# Designing a minibinder against fungal homoserine kinase

An arginine in a loop of the target, fungal homoserine kinase, meets the starting minibinder in three ways: through a salt bridge, a hydrogen bond and packing against aromatic rings. All structures and binding effects here are predictions from modelled interfaces, not measurements.

Target sequence: MPRKFEIKVPASSANIGPGYDVMGVSLSLYLKLNVDIDSAYAHPNDTNDTDAVERAKAINADPNNCRLEYTPSSEGYGQVPLSTDSNLITRTALYVLRCHNIRTFPIGTLITIDNPIPLGRGLGSSGAAVVAGVMLGNELGNLNLSKQRMLDFCLMIERHPDNITAAMIGGFCGSFLRDLTPQELERREIPLAEVLPEPSGGENTGVNPPLPPTDIGRHVKYNWNPKIKCISIIPNFELSTADSRSVLPKAYTTGDLVFNLQRLAVLTSAIGLDPPNPDLIYPAMQDRVHQPYRRTLVPGLTDILTSVTPKTNPGLLGICLSGAGPTILALATDNFEDIANELIAVFKKHNISCSWKLLSPAYDGATVENIA

Starting binder: MSPEIRRLREEIDRLADEDEELEFQFWFEIKSAHYRSERVPDDPEAIEDMERELRRLIRNMRLYLEGYRAFLRQ

Co-folded model of the target and the binder:
Amino acid sequence: MPRKFEIKVPASSANIGPGYDVMGVSLSLYLKLNVDIDSAYAHPNDTNDTDAVERAKAINADPNNCRLEYTPSSEGYGQVPLSTDSNLITRTALYVLRCHNIRTFPIGTLITIDNPIPLGRGLGSSGAAVVAGVMLGNELGNLNLSKQRMLDFCLMIERHPDNITAAMIGGFCGSFLRDLTPQELERREIPLAEVLPEPSGGENTGVNPPLPPTDIGRHVKYNWNPKIKCISIIPNFELSTADSRSVLPKAYTTGDLVFNLQRLAVLTSAIGLDPPNPDLIYPAMQDRVHQPYRRTLVPGLTDILTSVTPKTNPGLLGICLSGAGPTILALATDNFEDIANELIAVFKKHNISCSWKLLSPAYDGATVENIA
Amino acid sequence: MSPEIRRLREEIDRLADEDEELEFQFWFEIKSAHYRSERVPDDPEAIEDMERELRRLIRNMRLYLEGYRAFLRQ
């Protein structure tokens, strides 16, 4: 039966200062999947229609009945794999479907991706892709999963709950993984690599994975004062999450832990208050867990975190490294362009060019829209 | 616990200790493997099956940097 729908998933910024690995906010910058399903696409009636014939060839060449493409303006265009077994979005969708004994996409599936989310920049690109993949599997399989249940599937792919929770649920979220029960610990889990082809040459094993445990992530959605906007300063270089984590120590003093816990406790409430108080928010966005160690990876980070303040830049509330970086997230109520230009000027002193975006929390999170 | 199962568990622990991201990305698999390997029946087929499972987990953990990190960064 012909179907056409759009999946829309927001970017996200994790940590927001002291909330290392536990907090995230969705951002109004969206990964979009346009999905068009008709079995006729795989079997064109008019063999003189060159476009229809080429489309059918692409669909039929894919083991999962799908032609996958990206818009030319998408981040990572030409760099991300287009094989449905290798692409993060479609491979995640296949995981969800196979948990429900559905091995492939419907015959005649066309997926066009429009991805404005910069890769490797700390804006939750992989988290958005995982959420999009789970939502895609849910729609393709007509599974009618709740967002809460879809998070369980996401967490089998991406074990850091912060970006995926913010992207799926929307808004400003805190999250953690619960302890497993003895019954859950007795389950034989099939490692993802055994179920889905490995990106570097894995095989389709034919094994259907078990359903994930229920409610393995816990989350809350905090209040966010709608006057607070998110300035994202996006440097022209990438950082891998692995490299950004590799500079962190394996142990912290009690003093450093308490420093972050105090600020985290205050920040989660302070962002929701009206009017927003920069004398409260700015110090509550300070961090001793990840940002001090990551300054060797992001030229200018120390200057940004110490010299651009609410006193020097009216309207500014606070500044942090977005996720693993190198993007800078600044929370502000006014003077957005002036604040962005000041931050860009710091990077320019280090010979780093940047783009910037003025964003808001994406309160609805990930959505699906049927297209008539 | 068979000596081979003990050796395989120690290798899993060593890998997880060397790379916190491996521990985090495989936390369910590692916790389940520990729990179940402590409770393997004294039966040659059960022991062999557990050894196979532990070797599979080790293989996947070792492939993480070669595959999963690149895969997850799309």

That arginine is target R159. Each variant makes mutations in the parent sequence, meaning the best binder so far.

## F24L and Y35F

What follows from trimming two aromatic side chains?

Prediction: F24L with Y35F is computed to be neutral, so the parent sequence stays. In the binder's loop, leucine lies against target R159 and H160 as phenylalanine does. In helix 2, F35 keeps tyrosine's contacts with target P182, L185 and E186, suggesting that the hydroxyl adds little.

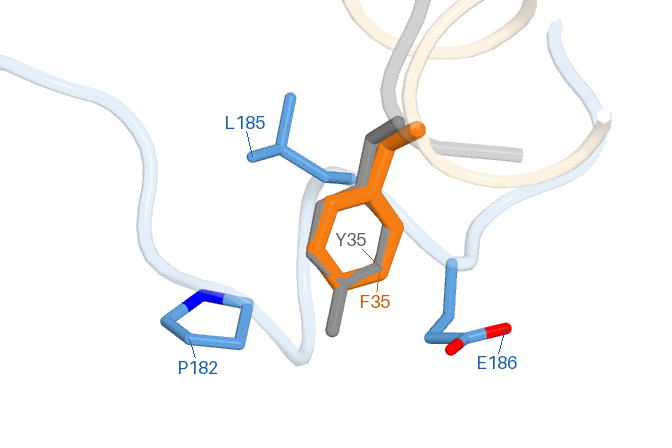
Y35F beside target P182, L185 and E186, with the old side chain gray, the new one orange and target residues blue. Each close-up shows one of several predicted models, with close polar atoms joined by dashes; the text follows the consensus of the predictions, so the two can differ.

## F28I, K31P and Q74F

How does the binder fare with a reshaped helix 2 and an aromatic C-terminal residue?

Prediction: The effect of F28I, K31P and Q74F is positive, and this variant becomes the parent sequence. Binder I28 keeps target M156, L180 and E189 but loses P213, while P31 gives up lysine's contact with target L180 and only grazes L185.

At the binder's tail, Q74 hydrogen-bonds to the backbone of target S86 and L88; F74 instead nestles against target L88, S125, S126 and A129. Burying the ring may repay the lost bonds, though no mutation is tested alone.

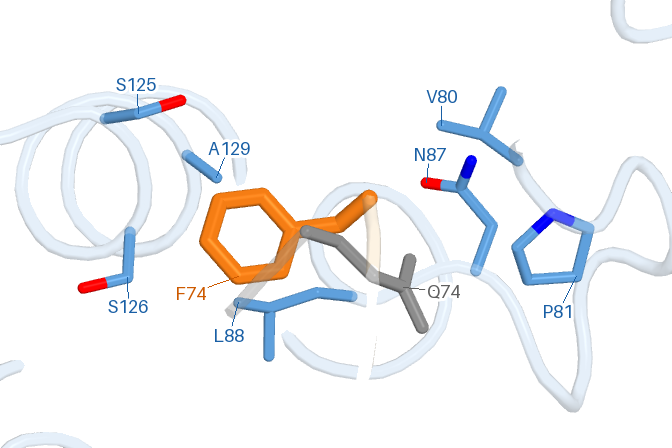
Q74F among target P81, N87, L88, S125, S126 and A129.

## D17Q, F24D and R39K

What happens when a negative charge moves from helix 1 to the loop, and lysine replaces an arginine?

Prediction: D17Q, F24D and R39K are computed to be strongly unfavorable and are dropped. In the parent sequence, the backbone of D17 bonds to target K250, F24 rests on target H160, and R39 brushes target E186. The variant cannot be placed reliably, so its contacts are unknown. Exchanging a packed ring for a small charged group is one plausible cost.

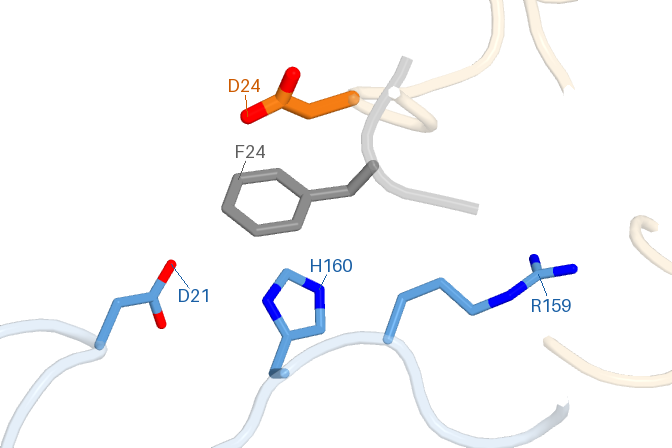
F24D with target D21, R159 and H160.

## E21K, L63K and F71D

What comes of reversing one charge and adding two more?

Prediction: E21K, L63K and F71D have a large negative effect, leaving the parent sequence in place. Binder E21 hydrogen-bonds to target H160 and forms a salt bridge with R245, which would probably repel lysine. Binder L63 skims target S200 and F71 leans on target S240, so two nonpolar contacts also acquire charges. No dependable binding arrangement emerges.

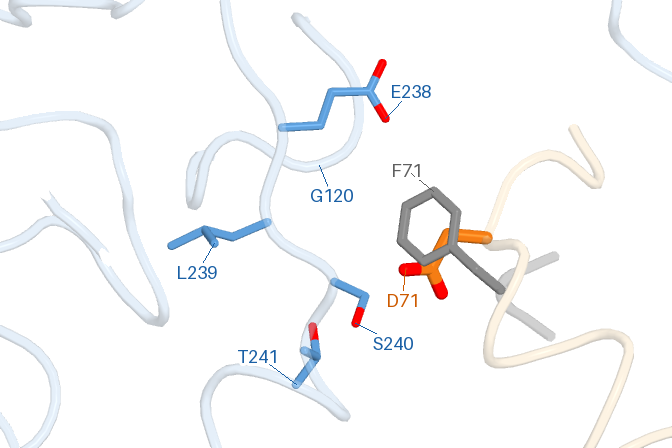
F71D near target E238, L239, S240 and T241.

## S32T, R36D and L72F

How do a branched side chain and a charge reversal in helix 2 combine with another ring in the tail?

Prediction: The combination of S32T, R36D and L72F is computed to be highly unfavorable and is discarded. Binder S32 and R36 both hydrogen-bond to the backbone of target R187, while L72 has no lasting partner. The variant's placement is uncertain, but aspartate lacks arginine's reach and hydrogen-bond donors, and it may repel target E186.

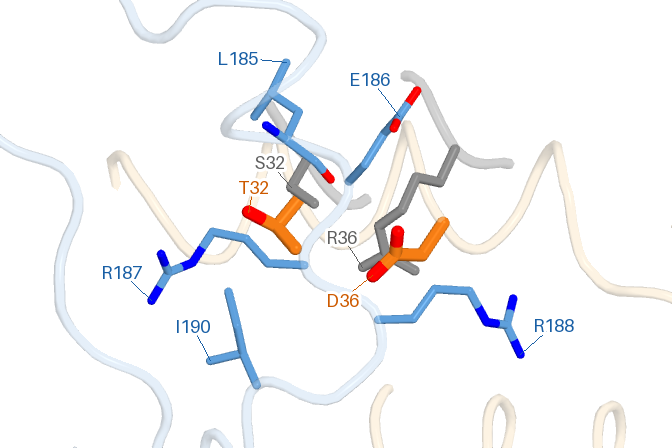
R36D and S32T alongside target L185, E186, R187 and R188.

## F24W, L72F and F74L

Does it matter where the large rings sit?

Prediction: F24W, L72F and F74L have a neutral net effect, and the parent sequence is retained. Binder W24 extends beyond target H160 to target D21, P161 and L177. Binder F72 finds target P197, while L74 leaves the target's L88 patch for L119. The binder shifts, losing contacts that include the salt bridge from its R73 to target E238, so gains and losses may cancel.

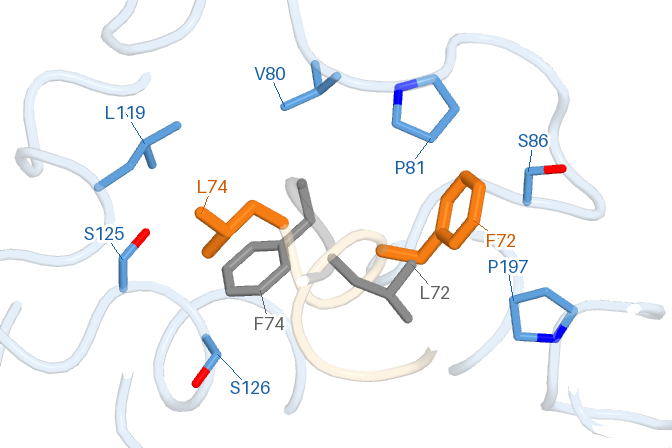
F74L and L72F with target L119, S125, S126 and P197.

## Y35N, R36K and N60P

What is the effect of smaller side chains in helix 2 and a proline in helix 3?

Prediction: Y35N, R36K and N60P are computed to be very unfavorable and are not kept. In the parent sequence, Y35 covers target P182, L185 and E186, R36 bonds to the target backbone, and N60 scarcely reaches target P191. The variant has no trustworthy modelled placement. Losing the ring, altering the hydrogen-bond donor and kinking helix 3 could each contribute.

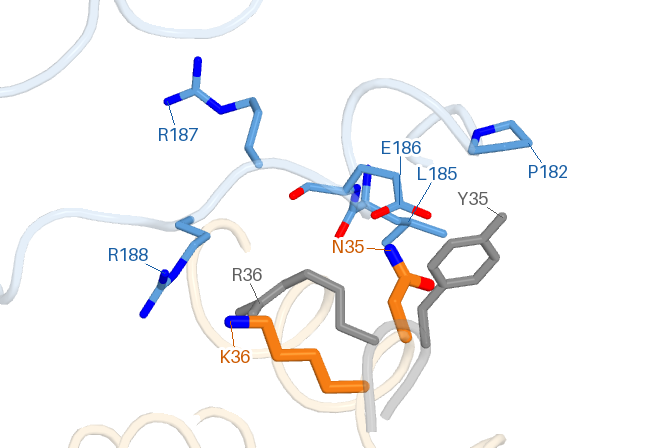
R36K and Y35N overlaid on the parent's pose, beside target P182, L185, E186, R187 and R188.

## Q25Y, N60D and G67D

What do a loop tyrosine and two aspartates bring?

Prediction: The effect of Q25Y, N60D and G67D is negative, so the parent sequence stands. Binder Y25 keeps the backbone hydrogen bond to target R159 and adds packing there. Binder D60 loses a faint contact with target P191, D67 just reaches target E198, and D17 loses its bond to target K250. These contacts do not clearly explain the decline.

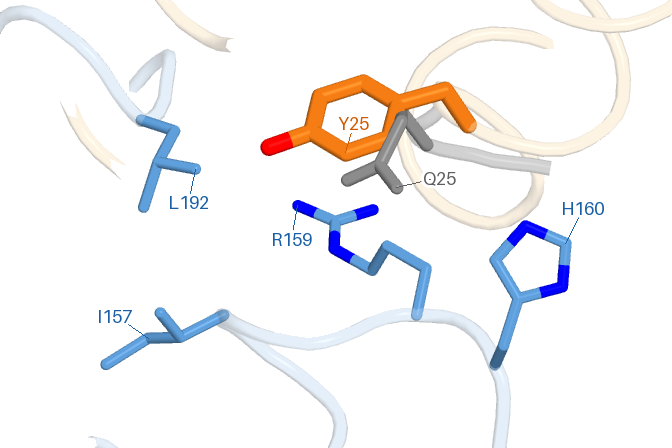
Q25Y with target I157, R159, H160 and L192.

## R36S, R59M and R73E

How does the design respond to replacing three arginines?

Prediction: R36S, R59M and R73E are computed to be unfavorable and are set aside. Binder S36 only brushes target L185 and E186, without arginine's bond to the R187 backbone. Binder E73 forfeits the salt bridge with target E238, while position 59 has no stable contact either way. The two lost polar links are likely contributors.

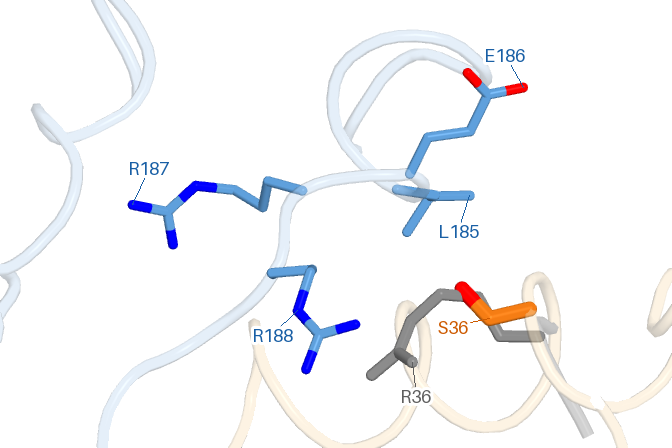
R36S next to target L185, E186, R187 and R188.

## S32T, N60D and F71M

What happens when two previously tried mutations join a methionine in the tail?

Prediction: S32T, N60D and F71M have a positive effect and enter the parent sequence. Binder T32 still touches target L185 but lacks serine's hydrogen bonds, and neither D60 nor M71 holds a steady contact. Elsewhere, the backbone bond to target K250 passes from binder D17 to E18, while binder E21 and F24 gain packing with target R245 and L177, respectively.

The mutated sites do not explain the gain, which may be indirect. S32T and N60D also appear in rejected variants, a reminder that a group's outcome does not judge each member.

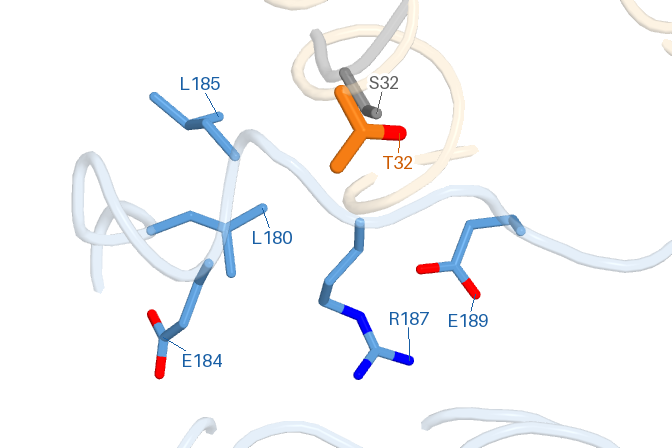
S32T among target L180, E184, L185, R187 and E189.

## E21D and H34F

What results from a shorter acid in the loop and a phenylalanine in helix 2?

Prediction: E21D with H34F is computed to be favorable, and both are carried forward. Binder D21 preserves glutamate's hydrogen bond to target H160 and salt bridge with R245; position 34 has no persistent target contact before or after. Binder R36 regains its bond to the target R187 backbone, and binder R69 and R73 pick up target L196 and L119. Either mutation might help the binder settle against the site.

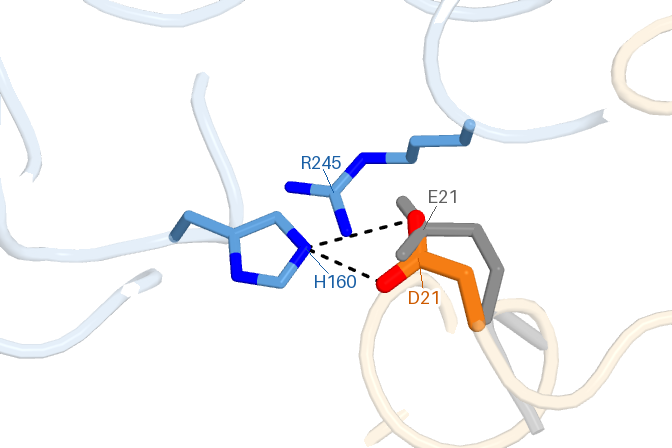
E21D with target H160 and R245.

## D21R, F26H and D60E

How do arginine and histidine in the loop fare alongside a longer acid in helix 3?

Prediction: The effect of D21R, F26H and D60E is strongly negative, and the parent sequence is unchanged. Arginine removes the acidic partner of target R245 and may repel it. Binder F26 and D60 both lie against target L192, so that packing could suffer too. The variant's own contacts cannot be modelled with confidence.

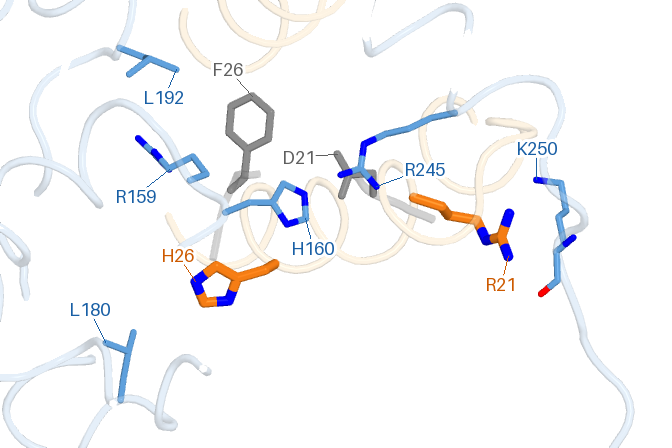
F26H and D21R superimposed on the parent's pose, with target R159, H160, L192 and R245.

## I28A and E29L

What if helix 2 loses bulk at one position and charge at the next?

Prediction: I28A with E29L is computed to be markedly unfavorable and is rejected. Binder I28 fits against target M156, R187, E189 and P213, while binder E29 pairs with target R159. The variant finds no convincing placement. Alanine presumably leaves a gap, and leucine cannot form the salt bridge, but their effects cannot be separated.

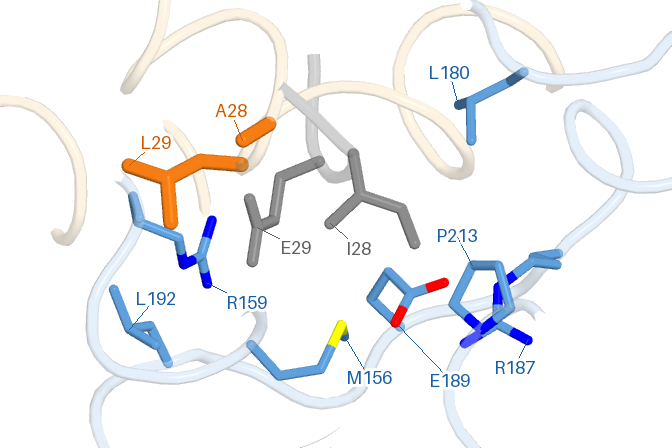
I28A and E29L laid over the parent's pose, with target M156, R159, R187, E189 and P213.

## What this target wants from a binder

The best design carries E21D, F28I, K31P, S32T, H34F, N60D, F71M and Q74F. It is computed to be far more favorable than the start, with a confidently predicted interface.

Final binder: MSPEIRRLREEIDRLADEDEDLEFQFWIEIPTAFYRSERVPDDPEAIEDMERELRRLIRDMRLYLEGYRAMLRF

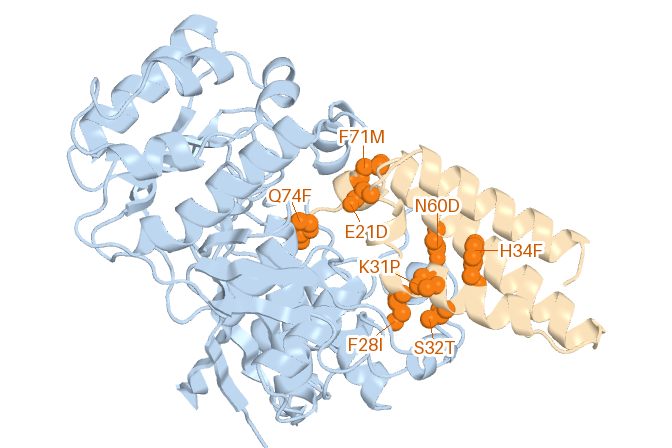
The final complex, with the target pale blue, the binder pale orange and side chains that differ from the start as orange spheres.

The predictions favor acids at binder positions 21 and 29, facing target R245 and R159, and arginines at 36 and 73, reaching the target's R187 backbone and E238. Nonpolar packing comes from binder W27 and I28 around target M156, an aromatic ring at 35 against target L185, and F74 at the target's L88 patch. Binder position 24 accommodates leucine, phenylalanine or tryptophan.

Because the mutations come in groups, individual preferences remain inferences. Within that limit, the predictions argue against a positive charge at binder position 21, aspartate at 24, shrinking 28 while removing the acid at 29, replacing R36, and proline at 60.